# Nanobody replacements at the surface of a LytTR DNA-binding domain

The target is a LytTR family transcriptional regulator DNA-binding domain-containing protein from Prevotellaceae, and the sequence may cover just one of its domains. The binder is a 119-residue nanobody.

Target sequence: MYRTCQCTTDDIVFVQADGNYSDVYLFNGKPHKMTFKLKFFEDAFLQLQYNFFIRVGKSLIVNKKYIYVINISTQELLLSGSRLSVEFKLRASKDALKELKDQI

Starting nanobody: QVQLVESGGGLVQAGGSLRLSCAASGYTSSINEMGWYRQAPGKERELVAGISVVINLAYYADSVKGRFTISRDNAKNTVYLQMNSLKPEDTAVYYCAAILRENLDTPYWGQGTQVTVSS

Backbone model:
């Protein structure tokens, strides 16, 4: 029963807004849809002892441990790492990516 | 179908503690989220604390942060709400909710348990 899996916040790569829902993307590339909006995740992550999650623009929260490339000119954010089964190529505004770069 | 049974409510003086339990039974394999809501007289039902079943990530309303703790026992399909430093404004009926992944828009609700905090 897959519900017995013990996931940690290191397993979370990014959270993407989807209307009234959020999609939580895990290290294996599989999304888990939640009824909480992005702000709830932002607040929940702030309650962690160590918060590696950064809001990027209006629609994304990313785990900074997996940030591989920030390409402001092409508006691309590449997430990767040895623990990830897949690479994630995300889009964000130039302003959001500039702000992200200043925080890492 | 999922059935939710709350327990642990009661009368307590301000500053006291209570622990609520919510046991889920029935078709529990599809539970996506569980949480606690409350409704005081004359107010709308509000989310107090929630927890993801898969990620085990908890969320708290600002009014209860630092005083309430939600936790989950995976083996028993049970969530708990530890309520410390209770205030009269915490007086409400507390409802357990479960959201199934097949229908994210329609929670299952328990019958509720009364919590009354006297000054």
């Amino acid at each position: 029963m897959y519900r017995t899996c013990q996931c940690t916040t290191d397993d979370i790569v990014f959270v993407q807004a989807d209307g009234n829902y959020s999609d939580v993307y895990l290290f294996n590339g599989k999304p888990h849809k939640m009824t909480f909006k992005l702000k709830f995740f932002e607040d929940a992550f702030l309650q962690l002892q160590y918060n590696f999650f950064i809001r990027v623009g209006k629609s994304l929260i990313v785990n900074k441990k997996y940030i591989y490339v920030i390409n402001i000119s092409t508006q691309e954010l590449l997430l990767s790492g040895s623990r990830l089964s897949v690479e994630f190529k995300l889009r964000a505004s130039k302003d959001a990516l500039k702000e992200l770069k200043d925080q890492i | 179908q999922v059935q939710l049974v709350e327990s642990g409510g009661g009368l307590v003086q301000a500053g006291g503690s209570l622990r609520l339990s919510c046991a889920a039974s029935g078709y529990t394999s599809s539970i996506n989220e569980m949480g606690w809501y409350r409704q005081a007289p004359g107010k709308e039902r509000e989310l107090v604390a929630g927890i993801s079943v898969v990620i085990n990530l908890a969320y708290y309303a600002d009014s209860v942060k630092g005083r309430f703790t939600i936790s989950r026992d995976n083996a028993k399909n049970t969530v708990y709400l530890q309520m410390n430093s209770l205030k009269p404004e915490d007086t409400a009926v507390y409802y357990c909710a479960a959201i199934l992944r097949e229908n994210l828009d329609t929670p299952y609700w328990g019958q509720g348990t009364q919590v009354t905090v006297s000054s």

Residues are numbered sequentially along each chain, not by an antibody scheme. The site on the target spans strands (including Y21, H32, K33 and M34), loops (including I12, T35 and F36) and a helical stretch carrying F40, F41, D43, A44 and F45.

In the starting nanobody, CDR1 residue N32 hydrogen-bonds to target H32 and the K33 backbone, while E33 hydrogen-bonds to target T35. CDR2 covers the largely hydrophobic surface from target I12 to the helical stretch, and CDR3 reaches target Y21, K33 and T35.

All structures here are predicted, and each effect comes from a computed rating of the modelled interface, not a measurement. Every mutant is built on and compared with the running best, initially the starting nanobody.

## E33S, V54S and I99P

This mutant underperforms by a wide margin in silico, and the model cannot place it reliably. In the starting design, binder E33 hydrogen-bonds to target T35, V54 rests against target H32, and I99 touches target T35. The serines shorten one contact residue and make another polar, while proline constrains CDR3. Any of these could be responsible.

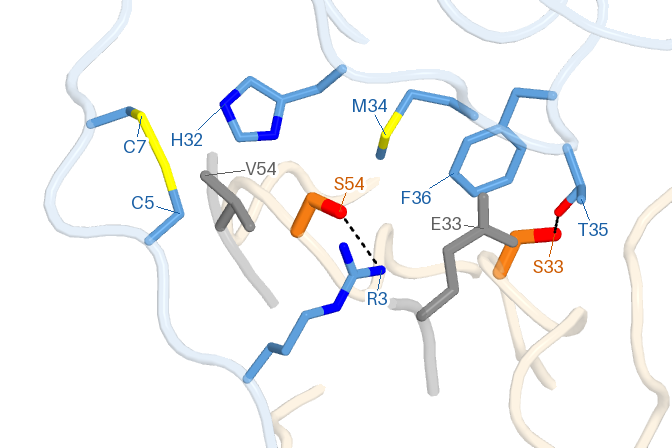
E33S and V54S near target H32, M34, T35 and F36, with old side chains in gray, new ones in orange and target residues in blue. Throughout, dashed lines are the polar contacts of just the one model drawn; some don't hold up in repeat predictions, and the text doesn't count them.

## S29A, S52W and D105Y

The calculation strongly disfavors this combination and finds no dependable binding mode. Binder S29 has no lasting contact, but S52 sits against target M34, where tryptophan may be too large. Tyrosine at 105 also removes the carboxylate that hydrogen-bonds to target Y21. The effects cannot be separated.

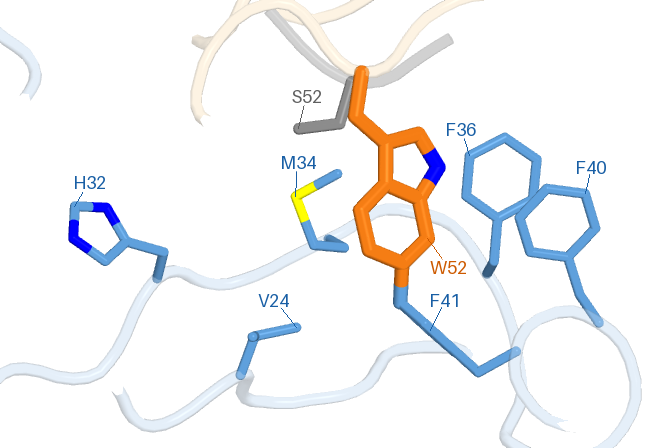
S52W among target V24, H32, M34, F36, F40 and F41.

## E33V

E33V alone is expected to be a much weaker binder, and its placement is uncertain. The CDR1 glutamate lies along target M34, T35 and F36 and hydrogen-bonds to both the backbone and side chain of T35. Valine is shorter and its side chain cannot form those bonds, which suggests that they help anchor the nanobody.

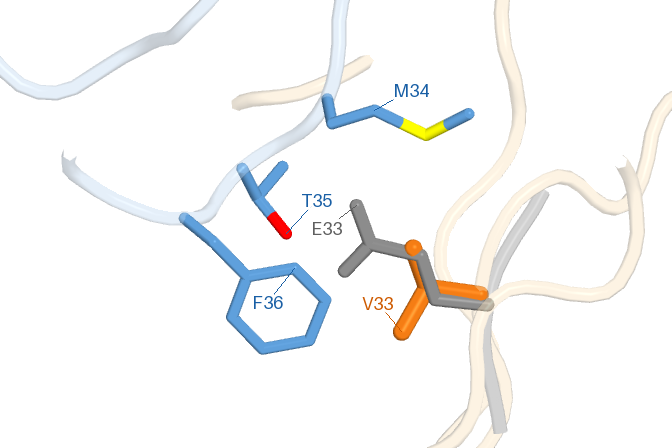
E33V beside target M34, T35 and F36.

## I55N

This mutant falls far behind the starting design in silico, with no trustworthy model of the complex. Binder I55, in CDR2, nestles against target I12 and V24. Asparagine is similar in size but polar, and these hydrocarbon side chains probably offer its amide nothing in exchange for lost water.

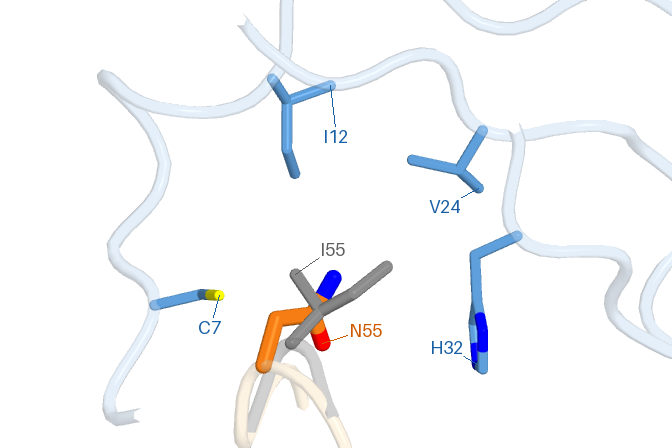
I55N, overlaid on the earlier design's pose, near target C7, I12, V24 and H32.

## V53I, L57M and L104I

These replacements are heavily disfavored by the calculation, which settles on no clear pose. Binder V53 has no steady partner, whereas L57 contacts target F41, A44 and F45, and L104 contacts target Y21, K33 and T35. All the new residues remain hydrophobic, so shape may matter, though no single replacement can be blamed.

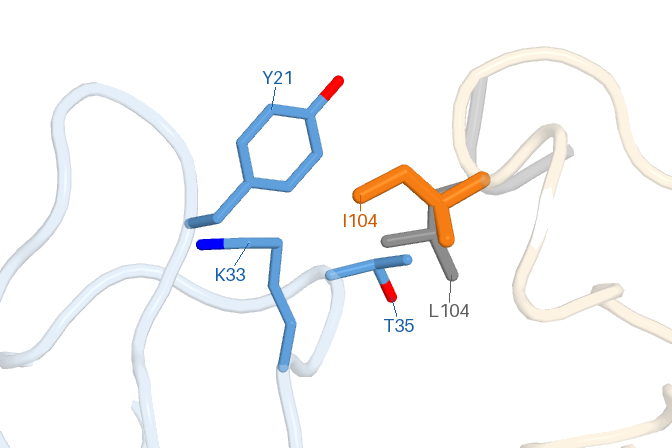
L104I beside target Y21, K33 and T35.

## S52V, V54I and I55V

This CDR2 mutant is expected to be a much stronger binder and becomes the running best. Where binder S52 touched only target M34, valine also reaches F36, F40 and F41, a nonpolar cluster that plausibly suits it better than a hydroxyl. Binder V55 keeps target I12 and trades V24 for C7 and T8. At 54, the contact with target H32 gives way to light brushes with C7, L26, H32 and M34.

Elsewhere, binder L57 gains target T9, and binder N32 loses its hydrogen bond to target H32 but meets M34. The loop appears to fit better, although this mutant alone cannot apportion the credit.

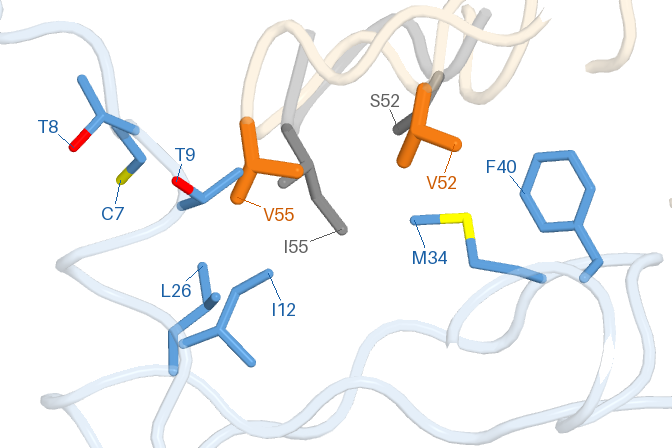
I55V and S52V with target C7, T8, T9, I12, L26, M34 and F40.

## I99V

I99V outperforms the running best in silico and is carried forward. Isoleucine at this CDR3 position leans on target T35, while the shorter valine only grazes it. No contact is gained, so the contacts do not explain the improvement.

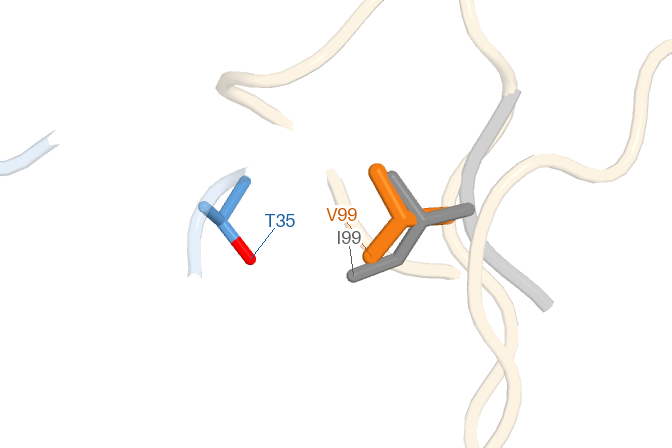
I99V next to target T35.

## S30G

The calculation is essentially indifferent to S30G, and the running best keeps its serine. Neither residue at this CDR1 position makes a lasting contact with the target, which is consistent with the lack of effect.

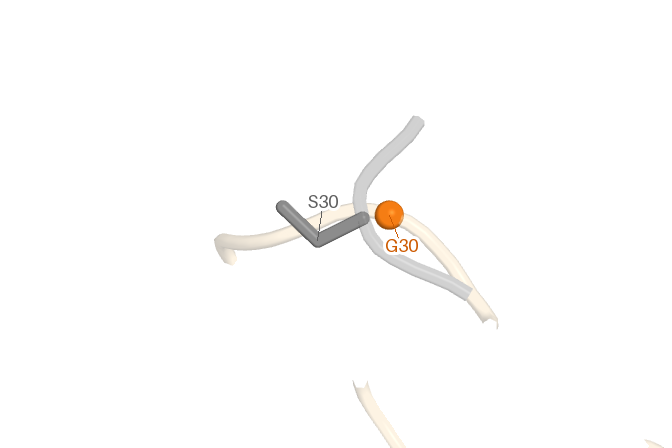
S30G, with no target residue near enough to be drawn.

## L104F

L104F is expected to be a weaker binder and is dropped. Phenylalanine touches the same target residues as leucine, Y21, K33 and T35, and binder Y59 even gains target A44. The contacts give no clear reason for the decline, though the rigid ring may fit less comfortably.

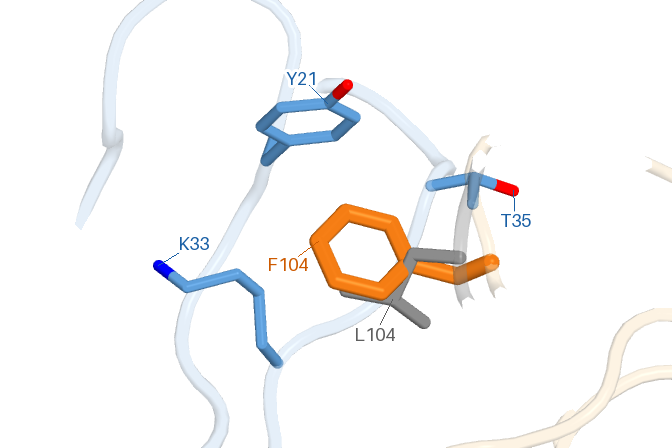
L104F against target Y21, K33 and T35.

## L57I

The L57I mutant underperforms badly in silico. Leucine at this CDR2 position spans target T9, F41, A44 and F45, but isoleucine keeps only F41 and A44. The pose shifts: binder E33 loses target M34, V52 loses target F41, and V55 loses target T8, despite new contacts from binder I54 and Y59. Moving the branch nearer the backbone seems to spoil the fit, even with an identical set of atoms.

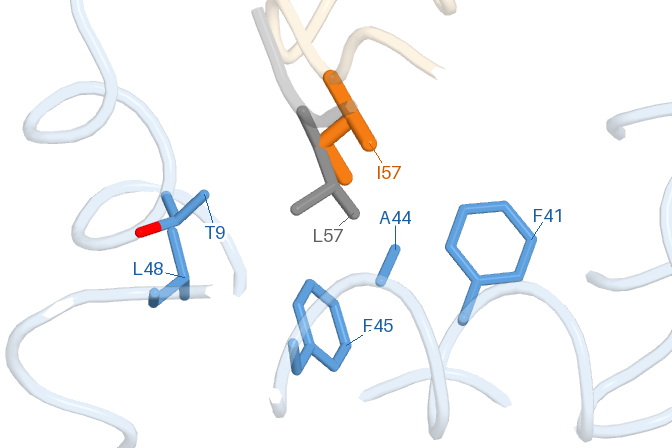
L57I with target T9, F41, A44, F45 and L48.

## I54T

The calculation sharply disfavors I54T. In the running best, binder I54 rests against target L26. Threonine loses that contact and only skims target C7, H32 and M34, while binder Y59 picks up target A44. The smaller, more polar side chain probably covers this nonpolar spot less well.

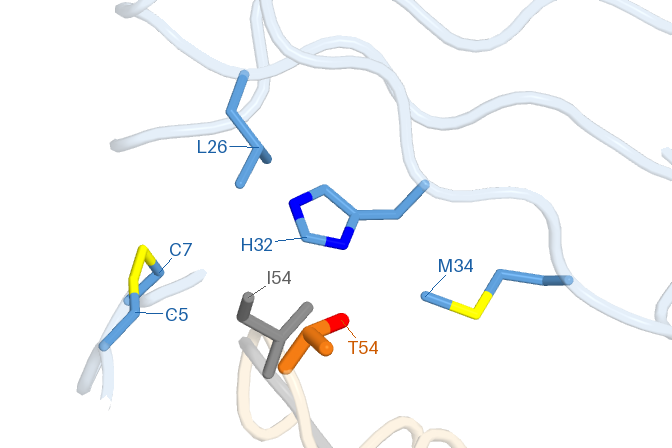
I54T near target C5, C7, L26, H32 and M34.

## V55I

Restoring the original isoleucine is expected to give a far weaker binder. Binder V55 contacts target C7, T8 and I12, whereas isoleucine retains only I12. Binder I54 and Y59 gain contacts, but E33 loses target M34, V52 loses target F41, and L57 loses target F45. This reversal isolates valine's value in the current loop, where one extra carbon may keep its neighbors from seating properly.

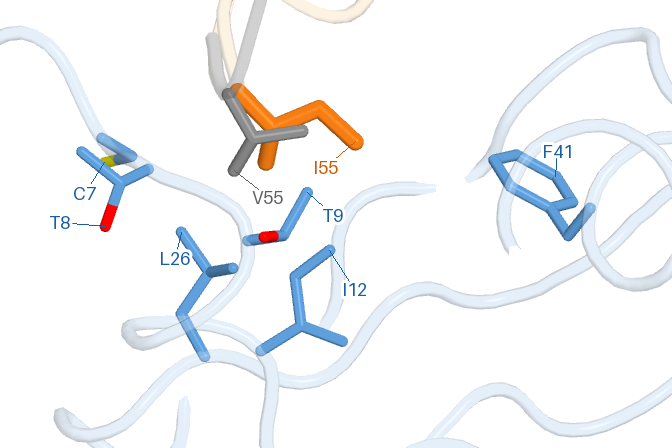
V55I among target C7, T8, T9, I12, L26 and F41.

## G50L, Y59F, L104G and D105S

This mutant does far worse in silico, and its docking is unresolved. Leucine adds bulk where binder G50 just reaches target F40, and Y59, which lies against target F40 and D43, loses its hydroxyl. CDR3 gives up both the leucine that covers target Y21, K33 and T35 and the aspartate that bonds to Y21. Which change matters most is unknown.

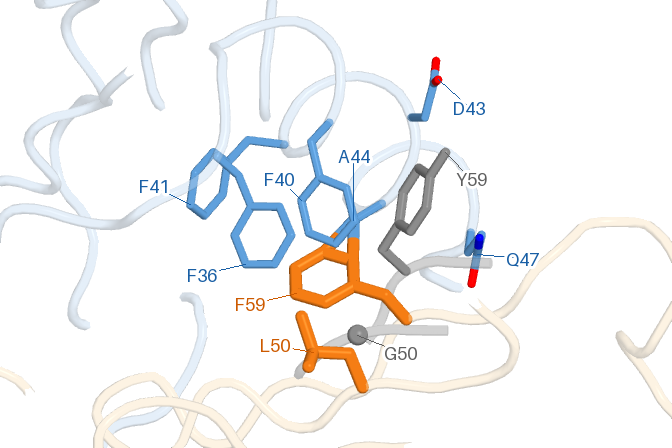
Y59F and G50L near target F36, F40, F41, D43, A44 and Q47.

## M34Y, A58P, L100D and T106N

The calculation favors this set, and all of it enters the running best. Binder Y34 lightly touches target F36, where methionine had no steady contact. Binder P58 keeps alanine's faint contact with target A44 and adds one with Q47. CDR3 positions 100 and 106 have no lasting target contact before or after.

Binder Y59 gains target A44 and framework Y60 gains target Q47, while binder N32 loses its bond to the target K33 backbone. Closer contact with the helix may explain the gain, but no single replacement can be credited.

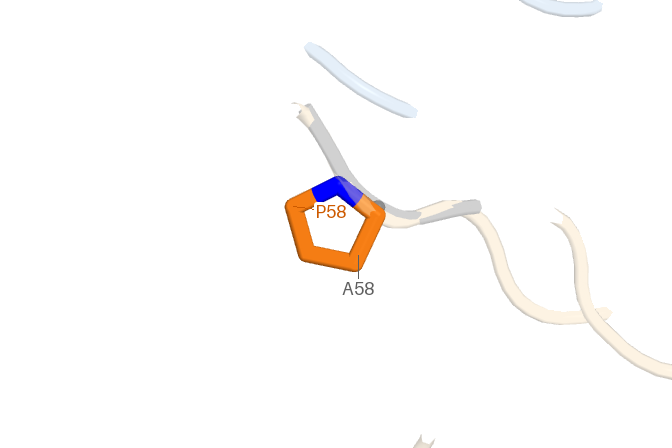
A58P, with no target residue close enough to be drawn.

## V52Y

V52Y is expected to be a considerably weaker binder. Tyrosine keeps target M34 and F41, reaches V24 and hydrogen-bonds to H32, but abandons F36 and F40. Binder I54 and V55 gain contacts, while Y59 loses target A44 and Y60 loses target Q47. The large ring probably loosens the fit along the helix, and the new hydrogen bond does not compensate.

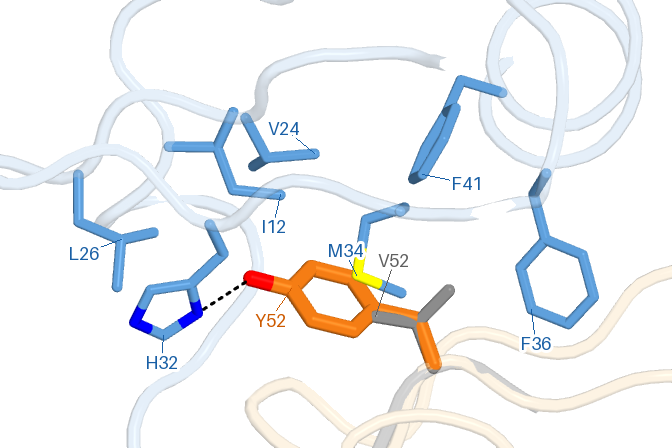
V52Y with target V24, H32, M34, F36 and F41.

## G50R

G50R underperforms severely in silico. Glycine at this CDR2 position makes only glancing contact with target F36 and F40. Arginine lies against F36 and hydrogen-bonds to T35, and binder N32 regains its bond to the target K33 backbone, yet binder V52 loses target F40. A long, charged side chain may crowd this aromatic patch.

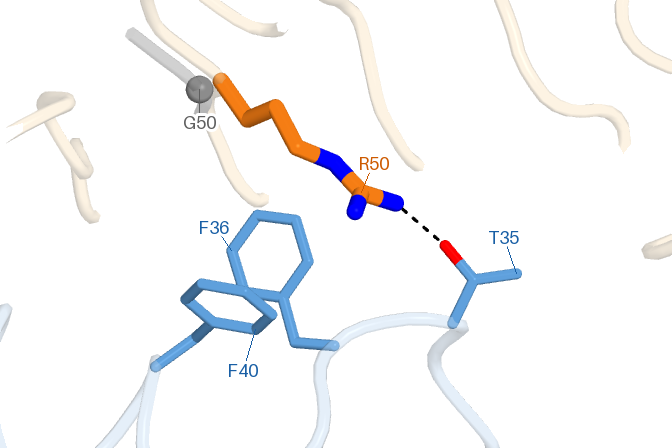
G50R beside target T35, F36 and F40.

## The resulting nanobody

The best design overall carries M34Y, S52V, V54I, I55V, A58P, I99V, L100D and T106N. It far outperforms the start in silico and has a confidently predicted interface, although real binding is untested.

Final sequence: QVQLVESGGGLVQAGGSLRLSCAASGYTSSINEYGWYRQAPGKERELVAGIVVIVNLPYYADSVKGRFTISRDNAKNTVYLQMNSLKPEDTAVYYCAAVDRENLDNPYWGQGTQVTVSS

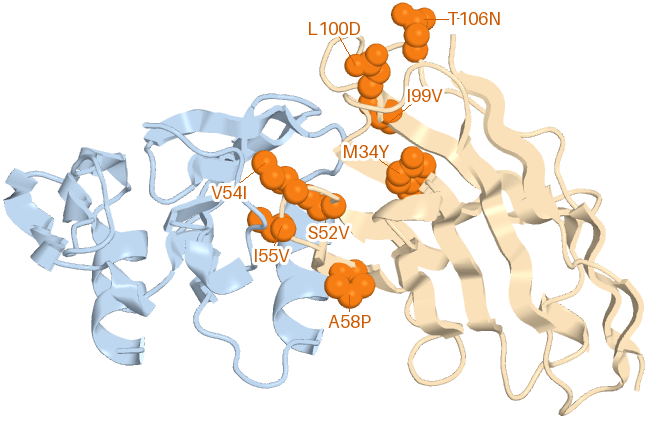
The whole final complex, with the target in pale blue, the binder in pale orange and side chains that differ from the start as orange spheres.

## What the predictions favor against this target

The predictions favor a closely fitted hydrophobic CDR2. Binder position 52 suits a compact valine against target M34, F36, F40 and F41, and 54 suits isoleucine against target L26 and H32. Position 55 prefers valine against target C7, T8 and I12, while 57 prefers leucine across target T9, F41, A44 and F45. Binder Y59 and framework L47, Y60 and K65 extend the contact along the helix.

Around this core, the calculations favor keeping binder E33 for its hydrogen bonds to target T35, and L104 against target Y21, K33 and T35. Binder D105 retains its bond to target Y21, though it is never replaced alone.

They disfavor bulky side chains at binder positions 50 and 52, polar ones at 54 and 55, isoleucine at 55 or 57, valine at 33 and phenylalanine at 104. In these models, an added hydrogen bond does not make up for disturbing the fit against the target's phenylalanines.